User: A tryptophan sits amid the charged and polar side chains of this site on archaeal large ribosomal subunit protein eL31. How does my minibinder meet it?

Target: MAEVVDERVYTVPLRDAKKAPLKKRAPRAVKALRQFIERHMKAEEVRIGNDVNEKIWERGIKKPPSKIRVRAVKYADGTVEVRLAE

Starting binder: GDEEEAREEHRAMRGFIRLHRRIDDRLARLRAAASGGASQRLAEAITDSVYRILDRIKTAMIDAMLDSDD

Here is the predicted structure of the unmutated complex.
């Protein structure tokens, strides 16, 4: 198990998903979150936790949240794990 | 039509999220059964590898959903 080298809490805006057709909004929201974490933590790989996926998809494909509060943990191998921060 | 396809894609992702939860349970049992030393390190390595694969599958599903209308 790689060592933790950084840990941050973000409130990630997912507004880019609103530019997508209704039927692609939840998938677009997940991609927006992944891109946000890649950019802000310089992640080599992002692993989105199952709790985050549940939150984004819970109201259906058309109604992702407009923002999501997450805890992002970066490991020494460059992987960032993303979980709900509540 | 488009509504039916979107409903099927949502159902598929929700089903995969439930599968991930079942895999969580089994990996927790694997780690609990490991008795330390090499078997513990192996159980943790398997856990990390499985979670990486599960995330890559979800990413591929999302990419396919975004590409399906193009």
């Amino acid at each position: 198990m790689a060592e933790v080298v950084d840990e941050r809490v973000y409130t990630v805006p997912l507004r880019d998903a609103k530019k997508a057709p209704l039927k692609k909004r939840a998938p677009r929201a997940v991609k927006a979150l992944r891109q946000f974490i890649e950019r802000h933590m310089k992640a080599e790989e992002v692993r989105i936790g199952n709790d985050v996926n549940e939150k984004i998809w819970e109201r259906g494909i058309k109604k992702p949240p407009s923002k999501i509060r997450v805890r992002a943990v970066k490991y020494a191998d460059g992987t960032v794990e993303v979980r709900l921060a509540e | 039509g488009d509504e039916e396809e979107a409903r099927e894609e949502h159902r598929a992702m929700r089903g995969f999220i439930r599968l991930h939860r079942r895999i969580d349970d089994r990996l927790a049992r694997l780690r609990a059964a490991a008795s330390g030393g090499a078997s513990q390190r192996l159980a943790e390595a398997i856990t990390d590898s499985v979670y990486r694969i599960l995330d890559r599958i979800k990413t591929a599903m999302i990419d396919a959903m975004l590409d399906s209308d193009d």

Expert: Both binder helices rest against that residue, target Trp57, while acidic side chains pair with surrounding target lysines and arginines. All structures and binding changes here are computed, not measured. Each trial is compared with the parent, the best design so far.

User: Choose one label for K58M: beneficial, detrimental, or neutral.

Expert: Beneficial, by a large predicted margin, so it joins the parent. In the binder's second helix, Lys58 hydrogen-bonds to the backbone of target Ile48. Methionine packs against Ile48 instead and still touches target Asn53. This spot probably suits a nonpolar chain because burying a charge is costly.

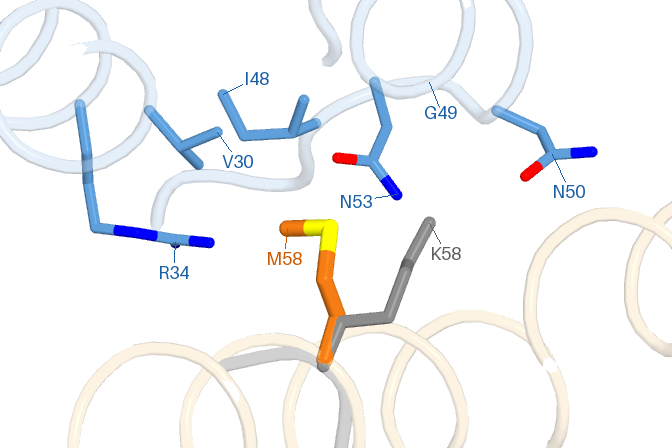
K58M near target Ile48 and Asn53, with the old side chain gray, the new one orange and target residues blue. Throughout, dashed lines are the polar contacts of just the one model drawn; the text counts only contacts that most of the models share.

User: Is I17N deleterious to binding?

Expert: Yes, it is predicted to be severely deleterious. Ile17, in the binder's first helix, lies against target Glu54. Asparagine keeps that contact and trades a backbone hydrogen bond with target Asn50 for a bond to Asn53, apparently poor compensation for the lost nonpolar surface.

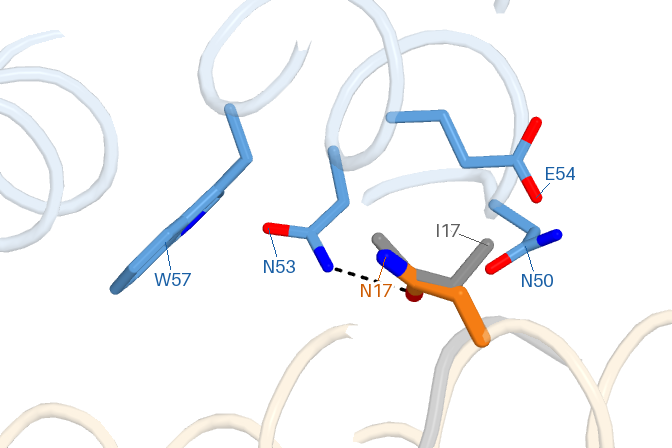
I17N beside target Asn50, Asn53 and Glu54.

User: Describe the binding consequence of A6I.

Expert: None, as modelled. Binder Ala6 only grazes target Lys23 and Ile61. Isoleucine settles against Lys23 without evident benefit, so alanine stays.

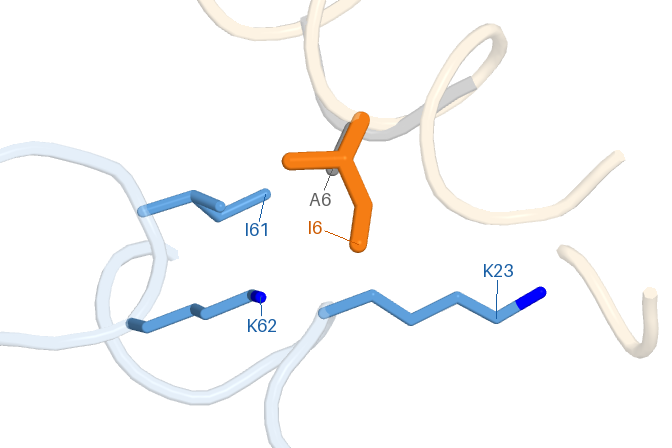
A6I beside target Lys23 and Ile61.

User: Which label fits H20L?

Expert: Detrimental, with a large predicted loss. Both side chains touch target Asn50, but with leucine, binder Met58 loses its packing on target Ile48. Histidine's polar ring may be a better neighbor for the asparagine amide.

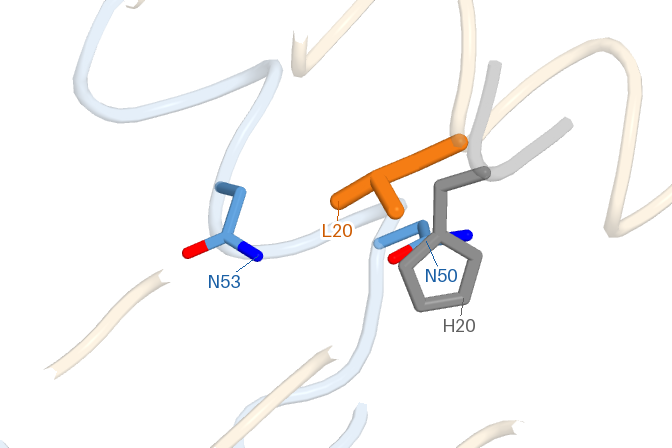
H20L beside target Asn50 and Asn53.

User: Is D70W deleterious?

Expert: No, it is predicted to be neutral and is not kept. The binder's last residue exchanges a salt bridge with target Lys23 for a backbone hydrogen bond to Lys24, seemingly an even trade.

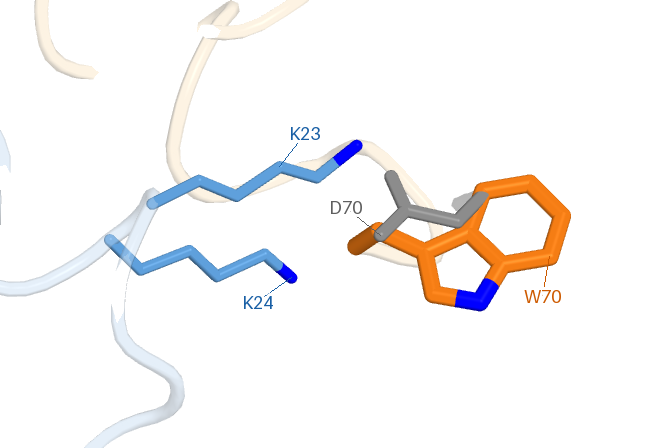
D70W near target Lys23 and Lys24, with the old binder laid onto the new pose.

User: Sum up E9D with F16S.

Expert: A predicted decline. Binder position 9 brushes target Trp57 and Ile61 either way, while serine loses phenylalanine's faint contact with target Asn53. Such marginal contacts explain little, and neither edit can be blamed alone.

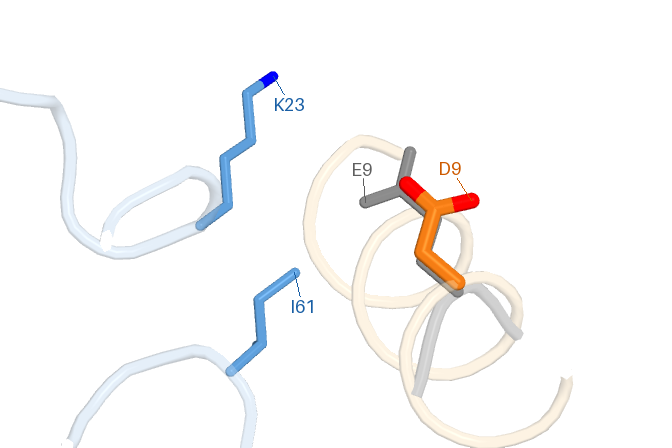
E9D near target Lys23 and Ile61.

User: Is D55Y beneficial, detrimental, or neutral?

Expert: Detrimental, by prediction. Binder Asp55 forms a salt bridge with target Arg34 and hydrogen-bonds to the Ile48 backbone. Tyrosine retains only the packing against target Arg47, and binder Thr59 also lets go of Arg34. The small carboxylate seems to organize this polar cluster.

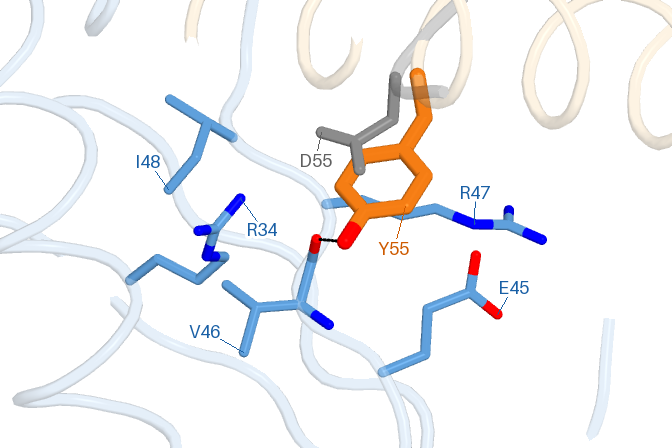
D55Y among target Arg34, Arg47 and Ile48.

User: Is M58R deleterious?

Expert: Yes, predicted binding weakens. Like the original lysine, arginine bonds to the backbone of target Ile48, giving up methionine's packing there. Both cations trail methionine, suggesting that nonpolar contact is worth more here than the hydrogen bond.

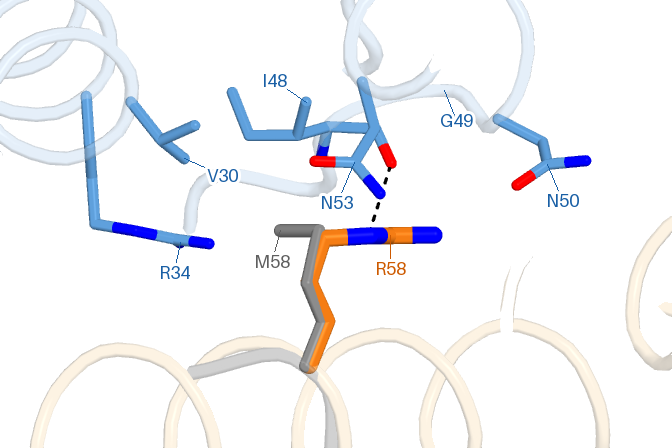
M58R beside target Ile48 and Asn53.

User: What is the consequence of S68Q, briefly?

Expert: None is predicted, so serine stays. This binder tail position bonds to target Lys24 through its backbone, which either residue can supply.

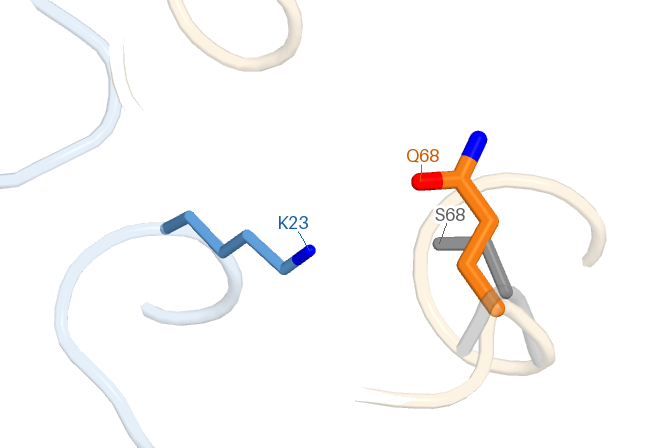
S68Q near target Lys23.

User: Choose a label for L66K.

Expert: Detrimental, as computed. Binder Leu66 nestles against target Lys24, Pro27, Arg28 and Lys31. Lysine forfeits that packing and brings a like charge near Lys31. Although basic, this patch appears to offer its hydrocarbon portions to a nonpolar partner.

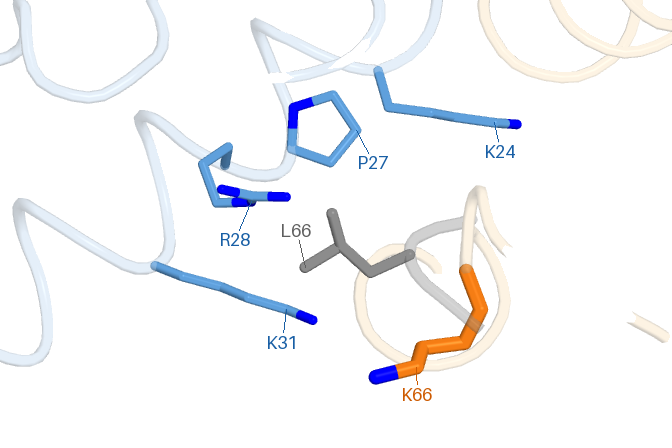
L66K among target Lys24, Pro27, Arg28 and Lys31.

User: Are E3Q and H10F together deleterious?

Expert: No, the prediction is neutral, and neither is kept. Binder position 3 loses its salt bridge to target Lys62, while phenylalanine covers target Trp57 and Gly60 as histidine does. Both edits may matter little, or their effects may cancel.

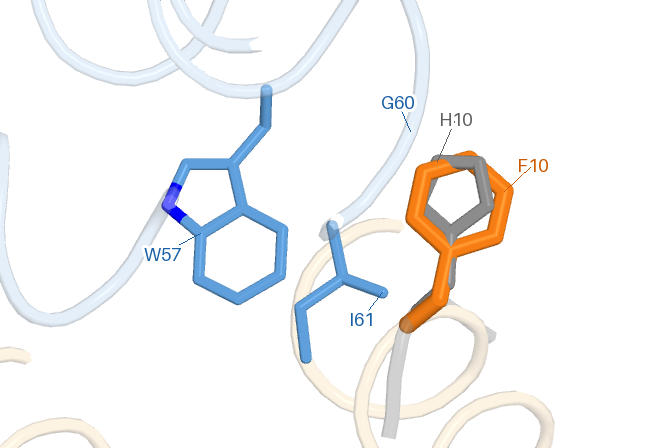
H10F beside target Trp57 and Gly60.

User: Describe M13E with D48E in brief.

Expert: A steep predicted decline. Binder Glu48 keeps aspartate's salt bridge to target Arg47 and adds contact with Met1. Binder Glu13 puts a charge where methionine meets target Trp57, and binder His10 leaves that ring. Charge against the tryptophan is a plausible cause, though the edits are not separated.

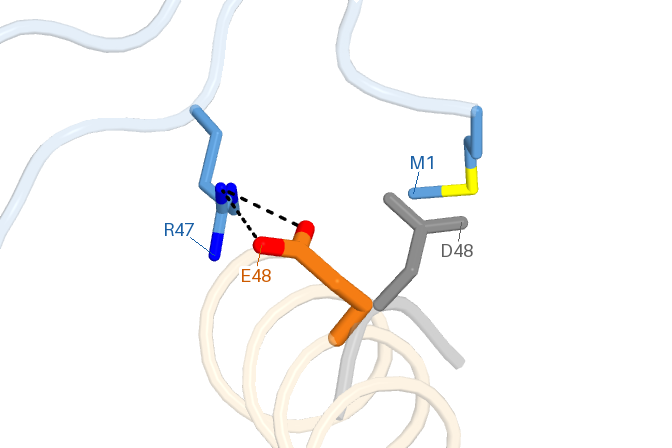
D48E beside target Met1 and Arg47.

User: Which label fits R21Y with D69P?

Expert: Beneficial in the prediction, and both join the parent. Binder Arg21's salt bridge to target Glu54 gives way to a tyrosine that hydrogen-bonds to Glu54 and packs against it and Asn50. Binder position 69 has no steady contact before or after, though neighboring Asp70 gains a salt bridge to target Lys24. Broader packing or a stiffer tail could be responsible.

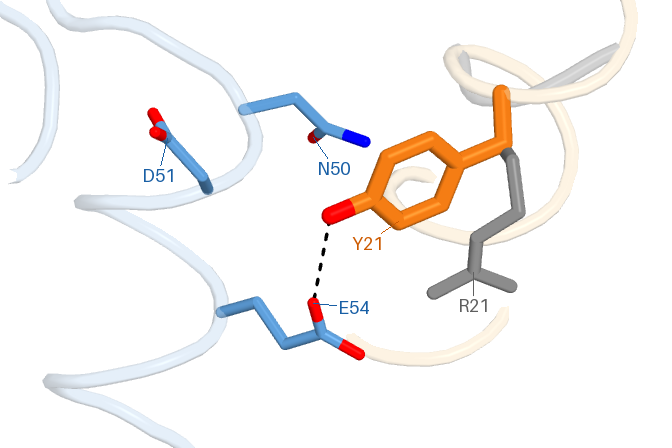
R21Y beside target Asn50 and Glu54.

User: Is E9N deleterious?

Expert: No, it is predicted to be advantageous and is carried forward. Binder Glu9 skims target Lys23 and Ile61, while asparagine skims Trp57 and Ile61. The benefit may be indirect, since target Lys23 gains a salt bridge from binder Glu5 and a backbone hydrogen bond from binder Pro69.

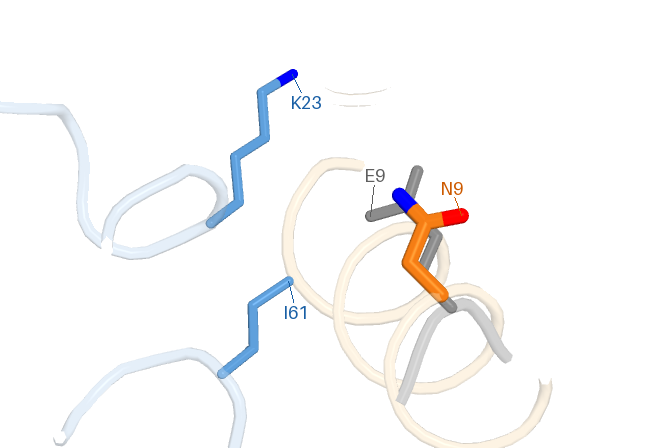
E9N near target Lys23 and Ile61.

User: Sum up M13F with H20R.

Expert: A large predicted decline. Phenylalanine keeps contact with target Trp57 and adds Asn53. Arginine adds hydrogen bonds to target Asn50 and the Ile48 backbone but approaches the positive Arg47, and binder Asp55 loses its links to target Arg34 and Ile48. Disturbing that cluster may outweigh the gains, though neither edit is isolated.

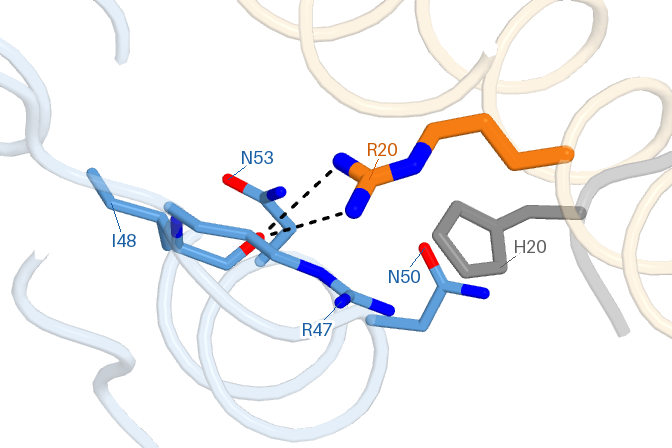
H20R among target Arg47, Ile48 and Asn50.

User: Is I62F beneficial, detrimental, or neutral?

Expert: Detrimental, as modelled. Either residue touches target Pro27, Val30 and Trp57, but with phenylalanine, binder Leu66 slips off target Lys31 and binder Ala6 off target Lys23. The larger ring may nudge the binder out of place.

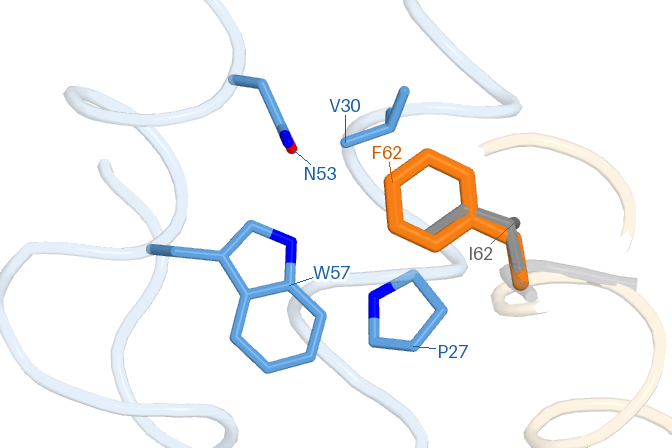
I62F among target Pro27, Val30 and Trp57.

User: Which design is best overall?

Expert: The one carrying E9N, R21Y, K58M and D69P, predicted to bind far better than the start, with a confidently modelled interface.

Its sequence: GDEEEARENHRAMRGFIRLHYRIDDRLARLRAAASGGASQRLAEAITDSVYRILDRIMTAMIDAMLDSPD

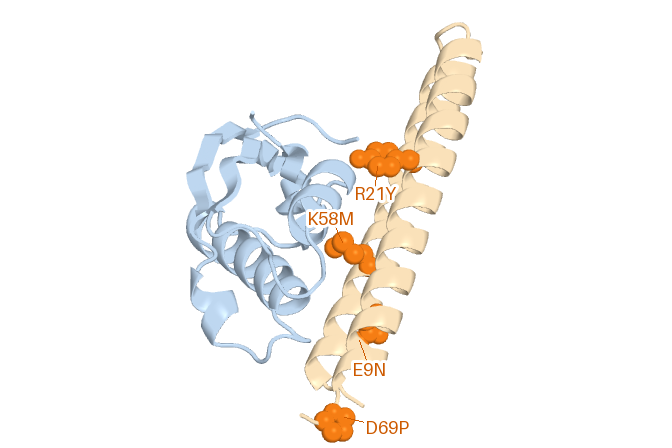
The final complex, with the target pale blue, the binder pale orange and side chains that differ from the start as orange spheres.

User: What does this target want from a binder?

Expert: The predictions favor moderately sized nonpolar side chains along the binder's helices: Met58 against target Ile48, Ile17 against target Glu54, Ile62 between target Pro27 and Trp57, and Leu66 along the basic patch. They also favor binder Asp55 paired with target Arg34, and binder His20 beside target Asn50. Asparagine is preferred to glutamate at binder position 9, while support for binder Met13, Tyr21 and Pro69 comes only from paired edits.

They disfavor positive charge at binder positions 58 and 66, asparagine at 17, leucine at 20, and bulky rings at 55 and 62. Extra bulk at peripheral positions 6, 68 and 70 brings no expected gain, and a new hydrogen bond seems a poor trade for established nonpolar packing.